Side-chain changes in a nanobody against a Dialister mannose-6-phosphate isomerase domain

The starting design is a nanobody that lays its framework, CDR2 and CDR3 across the strands of its target, a Dialister mannose-6-phosphate isomerase type II C-terminal domain-containing protein. Numbering is sequential along each chain.

Target: MLNEIVHKPWGRYIILYRGLNYKMKLIEINPGAKLSLQLHAYRSEHWIITGGIALCTLGNKSMIFRKGESLDIPVGVKHRLENIGNSLLCVIEEQRGKYIEEDDITRLDDIYGRIKDK

Starting nanobody: QVQLVETGGGLVQAGGSLRLSCAASGSTSSIYAMGWFRQAPGKEREFVATIFIESGPPYYADSVKGRFTISRDNGKNMVYLQMHSLKPEDTAIYYCAAHVSSNAEYFFVFNYWGQGTQVTVSS

The two are predicted to dock like this:
Amino acid sequence: MLNEIVHKPWGRYIILYRGLNYKMKLIEINPGAKLSLQLHAYRSEHWIITGGIALCTLGNKSMIFRKGESLDIPVGVKHRLENIGNSLLCVIEEQRGKYIEEDDITRLDDIYGRIKDK
Amino acid sequence: QVQLVETGGGLVQAGGSLRLSCAASGSTSSIYAMGWFRQAPGKEREFVATIFIESGPPYYADSVKGRFTISRDNGKNMVYLQMHSLKPEDTAIYYCAAHVSSNAEYFFVFNYWGQGTQVTVSS
Repeated sequence: MLNEIVHKPWGRYIILYRGLNYKMKLIEINPGAKLSLQLHAYRSEHWIITGGIALCTLGNKSMIFRKGESLDIPVGVKHRLENIGNSLLCVIEEQRGKYIEEDDITRLDDIYGRIKDK
Repeated sequence: QVQLVETGGGLVQAGGSLRLSCAASGSTSSIYAMGWFRQAPGKEREFVATIFIESGPPYYADSVKGRFTISRDNGKNMVYLQMHSLKPEDTAIYYCAAHVSSNAEYFFVFNYWGQGTQVTVSS
């Protein structure tokens, strides 16, 4: 079975599973890269670090997570993954909710220029 | 209870250097990591560097690698940020932060923060 691979400025993700109200991704983040600060209106997420070292933002909290550590991301809470290490950062992301689509992303800070057309 | 106080901020020309210091006081035996964050006007706070009290390498944001060095003073609960080759983009309030252990935590959370020190880099 071939998995969908999506390339991004910060790395890539691979869709591992799609189900009813559920999606699971493997996220791979290049050394020194970070995702946009973002939130979702209709889904929650769970992150499991499977390799590398992350600086994770959740609301106003800043945390360092390593292999085997995990974080719940409630609906509507701003969050970001940043690879602060020198190797690939690997994260399993579980998504849950009644609407799980890529247009449910509000970017608050994005070094790649994807924050709302202006 | 931990208190963090930053010093060493100021105005500097582009290409210049500054050294920030952070002194920790109070229940410092429970500090397991210290770090620096910064916030420019109108921007979200961003990670700069961290150092662990146990062994291990320091970690840096990509934007400061090769220019900034985090270090600590053995036995003094002091952390420093040596900044070289400063750019106007480094202009921000710099915050010292610490992970103070609690019984319920299994990861490093920066749960104590200083008041910040202003760094202004003129072009």

The binder's Phe108 and Phe110, in CDR3, form backbone hydrogen bonds with target Ile64 and Ser62, like a short added strand. Its Phe47, Phe52 and Tyr59 cover a hydrophobic patch of target Ile53, Leu55, Ile64 and Ile84. Framework Glu44 makes a salt bridge with target Lys78, and Arg45 hydrogen bonds to target Asn60 and Ser62.

All structures and outcomes here come from computer prediction, with nothing measured. Each candidate changes binder residues in the current lead, initially the starting design, and is compared with it.

The first candidate combines Phe52→Tyr and Tyr59→Val in CDR2 with Tyr106→Arg and Phe108→Trp in CDR3, and scores far below the lead. The original residues rest on target Ile64, the Ile84 patch, Glu69 (faintly) and Arg66, respectively. The variant has no reliable pose, so the cause cannot be located.

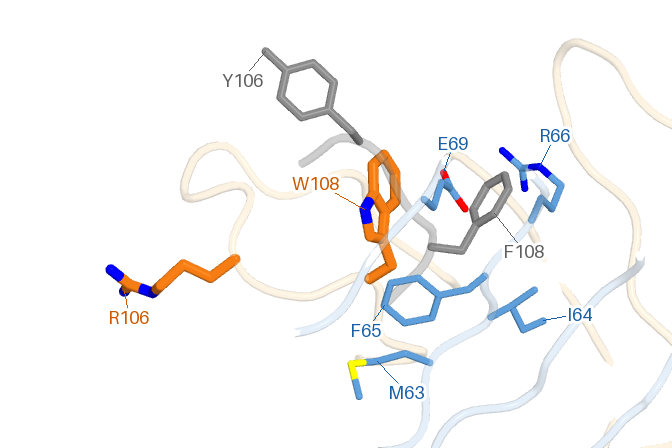
Phe108→Trp and Tyr106→Arg near target Ile64, Arg66 and Glu69, with old side chains gray, new ones orange and target residues blue. Each close-up shows one of several predicted models, with close polar atoms joined by dashes; only those that persist from model to model count as bonds in the text.

Phe108→Leu alone is predicted to diminish binding sharply. Leucine can make the same backbone bond to target Ile64, yet no dependable pose emerges. This design may rely on the flat ring lying against target Arg66.

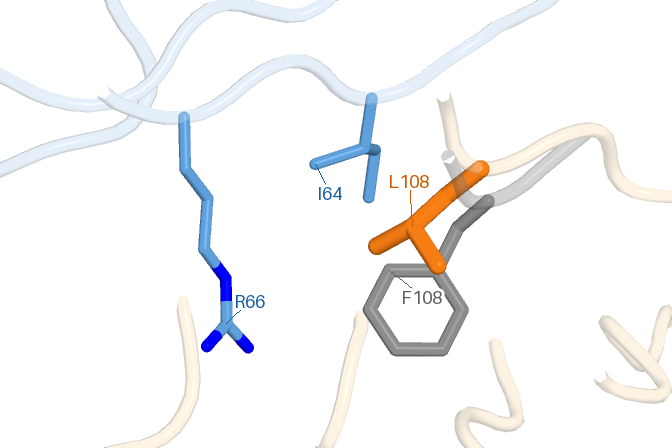
Phe108→Leu beside target Ile64 and Arg66.

For Val109→Asn, the predicted effect is strongly negative. Valine sits against target Met63, between the two backbone-bonded residues. A polar amide probably suits that greasy neighbor poorly, though the variant's placement is uncertain.

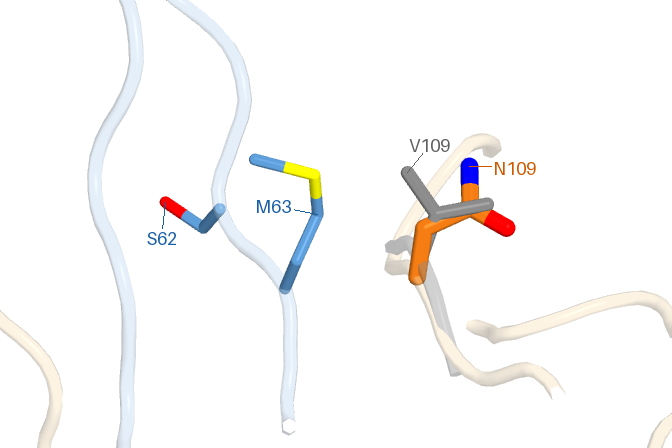
Val109→Asn, overlaid on the earlier pose, near target Ser62 and Met63.

Tyr59→Ile, Tyr106→Asp, Phe107→His and Phe110→Leu together score far below the lead. Phe107 had covered target Met63 and Phe65, and Phe110 target Ser62 and Ile64. Shrinking or polarizing several aromatics could strip away much hydrophobic contact, but there is no convincing complex to check.

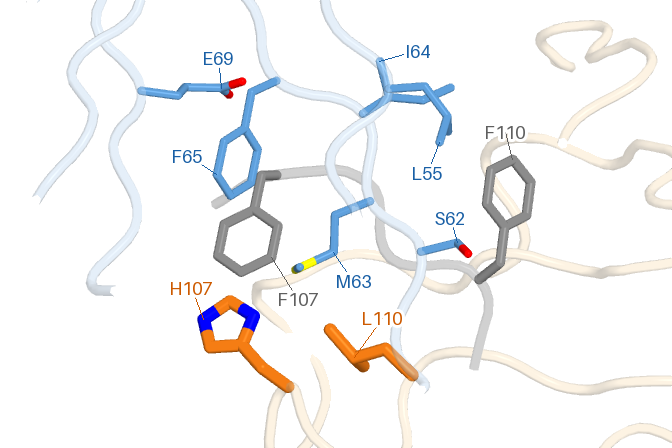
Phe107→His and Phe110→Leu, overlaid on the earlier pose, near target Ser62 through Phe65.

Next come Thr50→Tyr, Phe107→Ile and Phe110→Leu, with a large predicted loss of binding. Thr50, in CDR2, already touches target Ile64, so tyrosine might crowd it, while CDR3 gives up two rings. Without a trustworthy pose, either could be responsible.

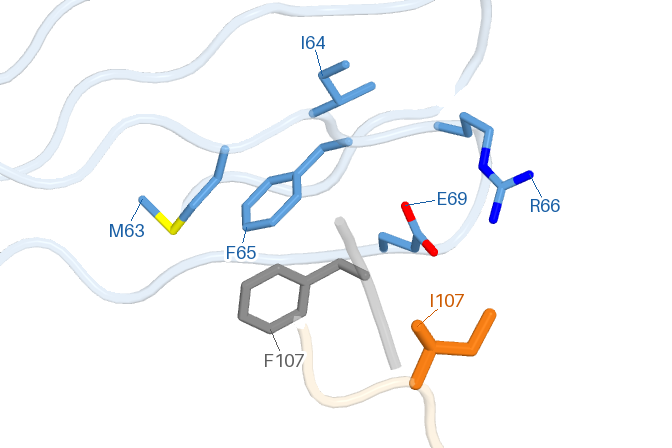
Phe107→Ile, overlaid on the earlier pose, near target Met63, Phe65 and Glu69.

With Phe52→Tyr, Tyr59→His and Phe107→Met, the predicted effect is again heavily negative, and the binder finds no clear placement. The CDR2 changes add polarity over target Ile53, Ile64 and Ile84, a plausible cost that cannot be separated from the change at 107.

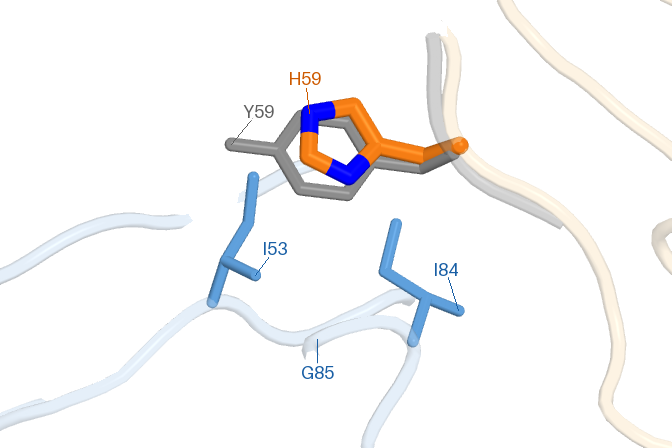
Tyr59→His, overlaid on the earlier pose, near target Ile53, Ile84 and Gly85.

Phe107→Tyr scores above the starting design and becomes the current lead. The ring's contact shifts from target Met63 and Phe65 to Glu69. Tyrosine keeps the aromatic surface, and its hydroxyl may suit the more polar surroundings, although no hydrogen bond is evident.

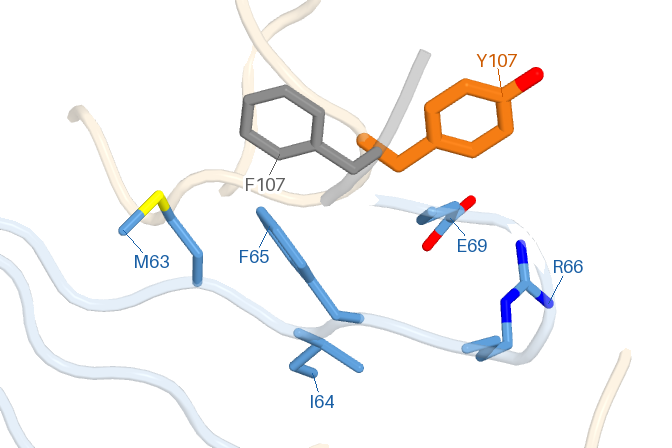
Phe107→Tyr beside target Met63, Phe65 and Glu69.

Ser55→Asp, Tyr106→Asn, Tyr107→Gly and Phe108→Leu are predicted to diminish binding greatly. Position 55, in CDR2, has no consistent contact either way, while Asn106 gains a hydrogen bond to the backbone of target Ser70. Gly107 only grazes the target, and Leu108 keeps its backbone bond but loses target Arg66. One new bond apparently does not repay the lost packing.

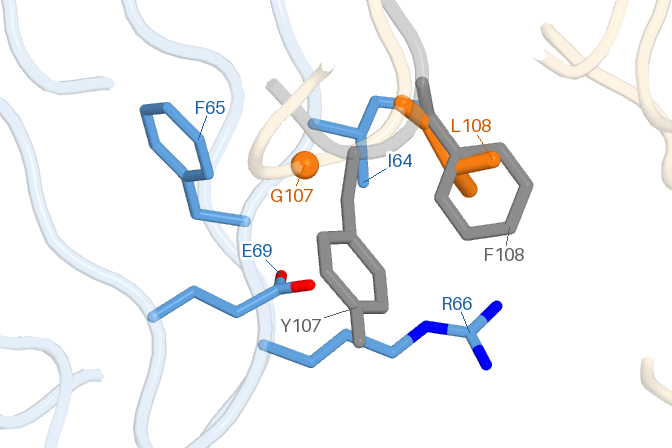
Phe108→Leu and Tyr107→Gly near target Ile64, Phe65, Arg66 and Glu69.

On its own, Thr50→His scores far below the lead. No reliable pose results, but the likely reading is that the small threonine fits against target Ile64 where a ring has too little room.

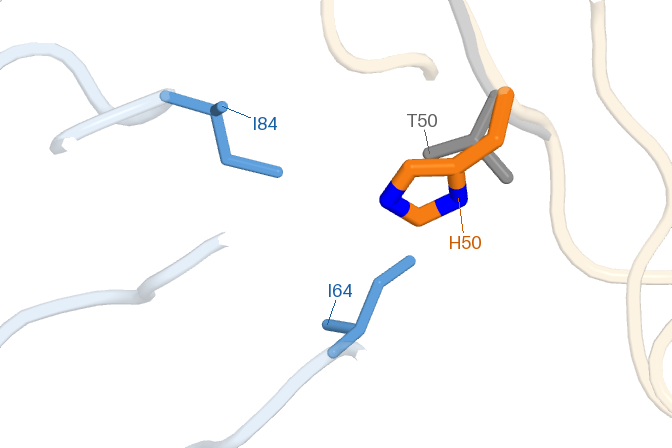
Thr50→His, overlaid on the earlier pose, near target Ile64 and Ile84.

The set Tyr59→Phe, Tyr106→Arg, Phe108→Met and Phe110→Thr has a strongly negative predicted effect. It removes the rings lying on target Arg66 and on Ser62 and Ile64, and the complex becomes uncertain. That says little about the mild change at 59.

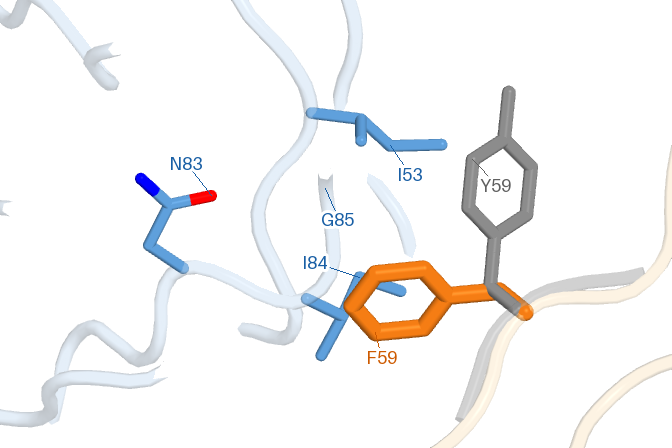
Tyr59→Phe, overlaid on the earlier pose, near target Ile53, Ile84 and Gly85.

Pro57→Ser, Tyr106→Ser and Val109→Ile are predicted to boost binding, and all three carry forward. Position 57, in CDR2, makes no lasting contact before or after, and 106 trades a faint touch on target Ser70 for one on Glu69. Ile109 keeps target Met63 and also reaches Lys61. Its extra carbon is an appealing explanation, but is not tested alone.

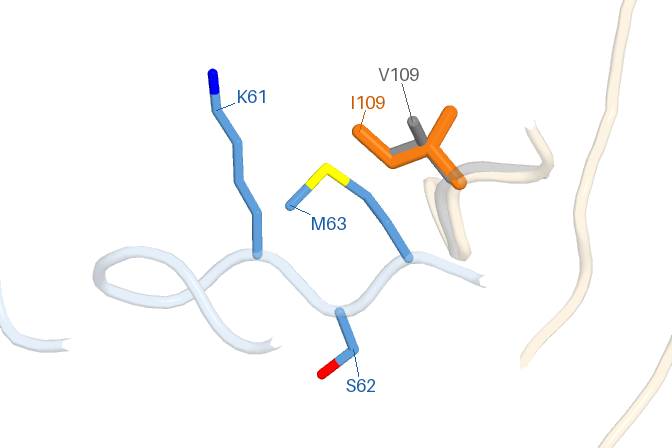
Val109→Ile beside target Lys61, Ser62 and Met63.

Ser106→Thr scores about level with the lead, which stays. Both small hydroxyl side chains just brush target Glu69, so the added methyl seems to have little to do. Binder Phe108 picks up packing on target Ile64 without evident benefit.

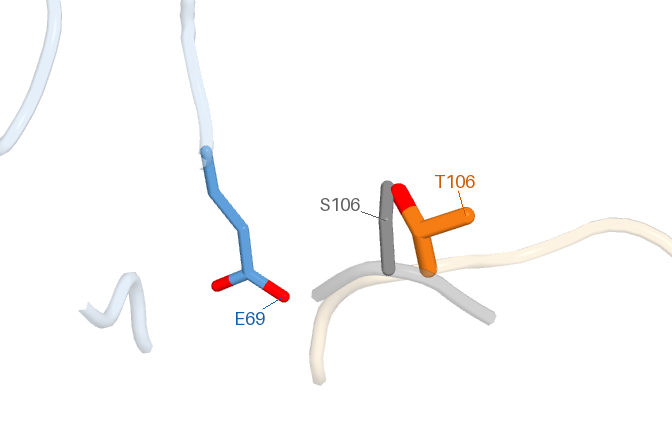
Ser106→Thr near target Glu69.

For Tyr107→Gly alone, the predicted effect is severely negative. In this lead the tyrosine lies on target Met63 and Phe65. Glycine removes that cover and probably loosens the loop, and no dependable pose remains.

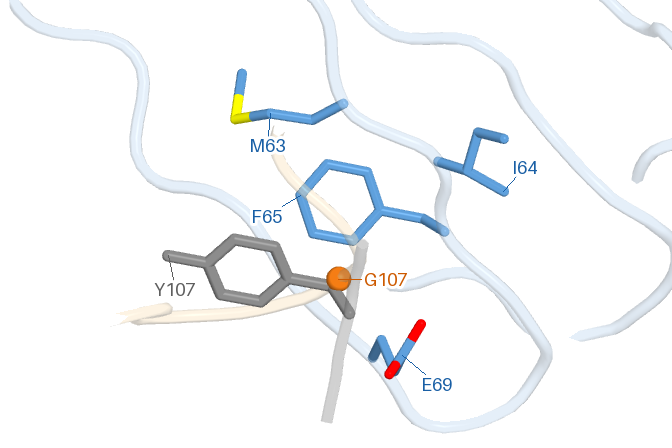
Tyr107→Gly near target Met63, Phe65 and Glu69.

His99→Leu, Ser101→Lys, Tyr107→Gly and Phe108→Leu, all in CDR3, score above the lead and replace it. Leu99 packs on target Ile64, where histidine had no stable contact, while 101 has none before or after. Gly107 skims the surface and Leu108 keeps its backbone bond. Elsewhere in the binder, Glu105 gains a salt bridge with target Lys61 and packing on Met63, Tyr59 regains target Gly85, and Thr50 leaves target Ile64.

Gly107 and Leu108 each scored far below earlier leads when introduced alone. The loop seems to have resettled, with Leu99 and Glu105 supplying contact in place of the rings, but no single change can take the credit.

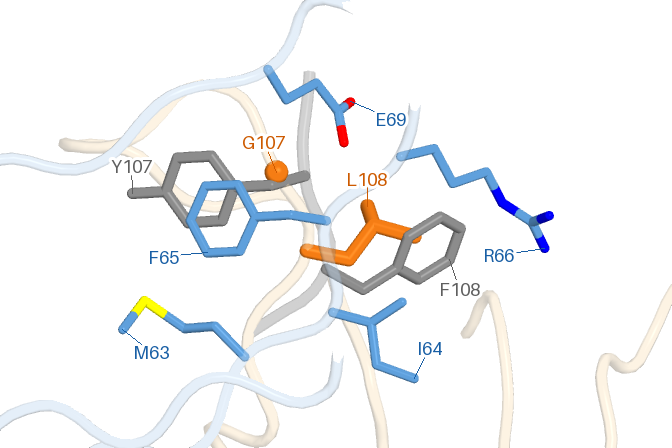
Tyr107→Gly and Phe108→Leu near target Met63 through Arg66 and Glu69.

Ser106→Asp leaves predicted binding essentially unchanged and is not kept. Serine now packs on target Glu69 and bonds to the Ser70 backbone. Aspartate keeps both and adds Phe65 contact and another bond to Ser70, while binder Lys65 bonds to target Asn86. Placing an acid beside Glu69 may offset these gains.

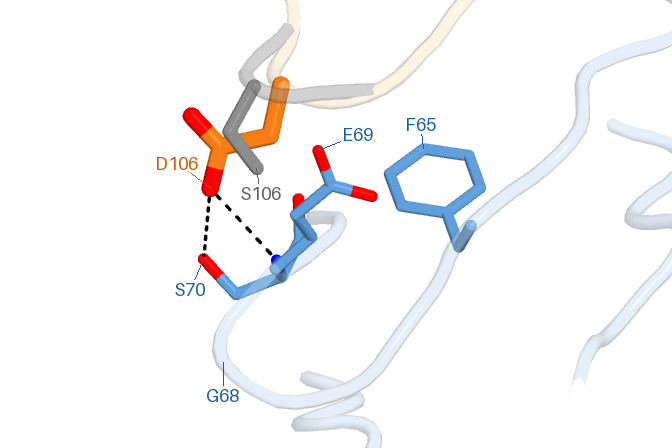
Ser106→Asp beside target Phe65, Glu69 and Ser70.

With Ile109→Leu, the predicted effect is neutral, and isoleucine stays. Both pack on target Lys61 and Met63, suggesting that hydrophobic bulk matters more here than branching.

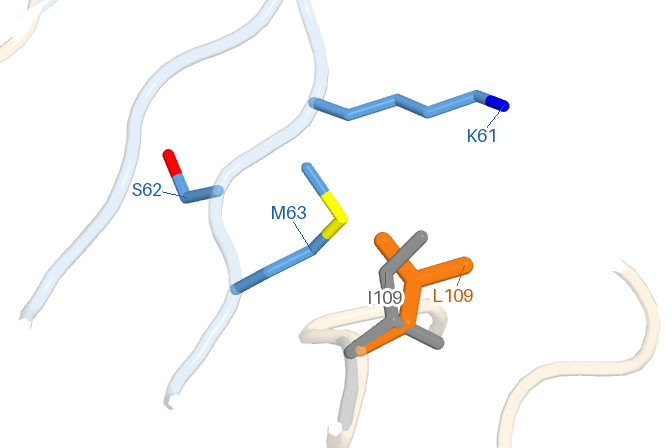
Ile109→Leu beside target Lys61, Ser62 and Met63.

The best design overall carries Pro57→Ser, His99→Leu, Ser101→Lys, Tyr106→Ser, Tyr107→Gly, Phe108→Leu and Val109→Ile. It scores far above the start, with a confidently predicted interface.

Final nanobody: QVQLVETGGGLVQAGGSLRLSCAASGSTSSIYAMGWFRQAPGKEREFVATIFIESGSPYYADSVKGRFTISRDNGKNMVYLQMHSLKPEDTAIYYCAALVKSNAESGLIFNYWGQGTQVTVSS

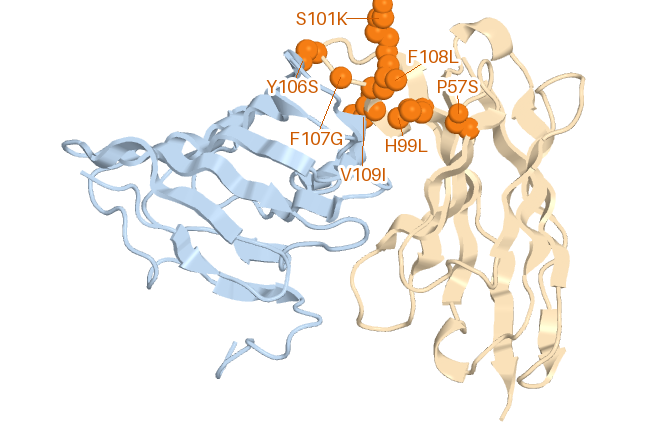
The final complex, with the target pale blue, the binder pale orange and side chains that differ from the start as orange spheres.

For this target, the predictions favor backbone pairing of binder 108 and 110 with target Ile64 and Ser62, surrounded by hydrophobic side chains. That means isoleucine or leucine at 109 against target Lys61 and Met63 and, in the final loop, Leu99 on target Ile64. Binder Phe47, Phe52, Tyr59 and Phe110 cover the target's hydrophobic patch in every lead, though none was changed alone. Around them, binder Glu44, Glu46 and Glu105 pair with target Lys78, Lys34 and Lys61, and a small polar residue at 106 reaches target Ser70.

The predictions disfavor a ring at binder 50, asparagine at 109, and removing the aromatic at 107 or 108 by itself. Glycine and leucine at those two positions are favored only together with the other CDR3 changes, where new contacts appear to compensate.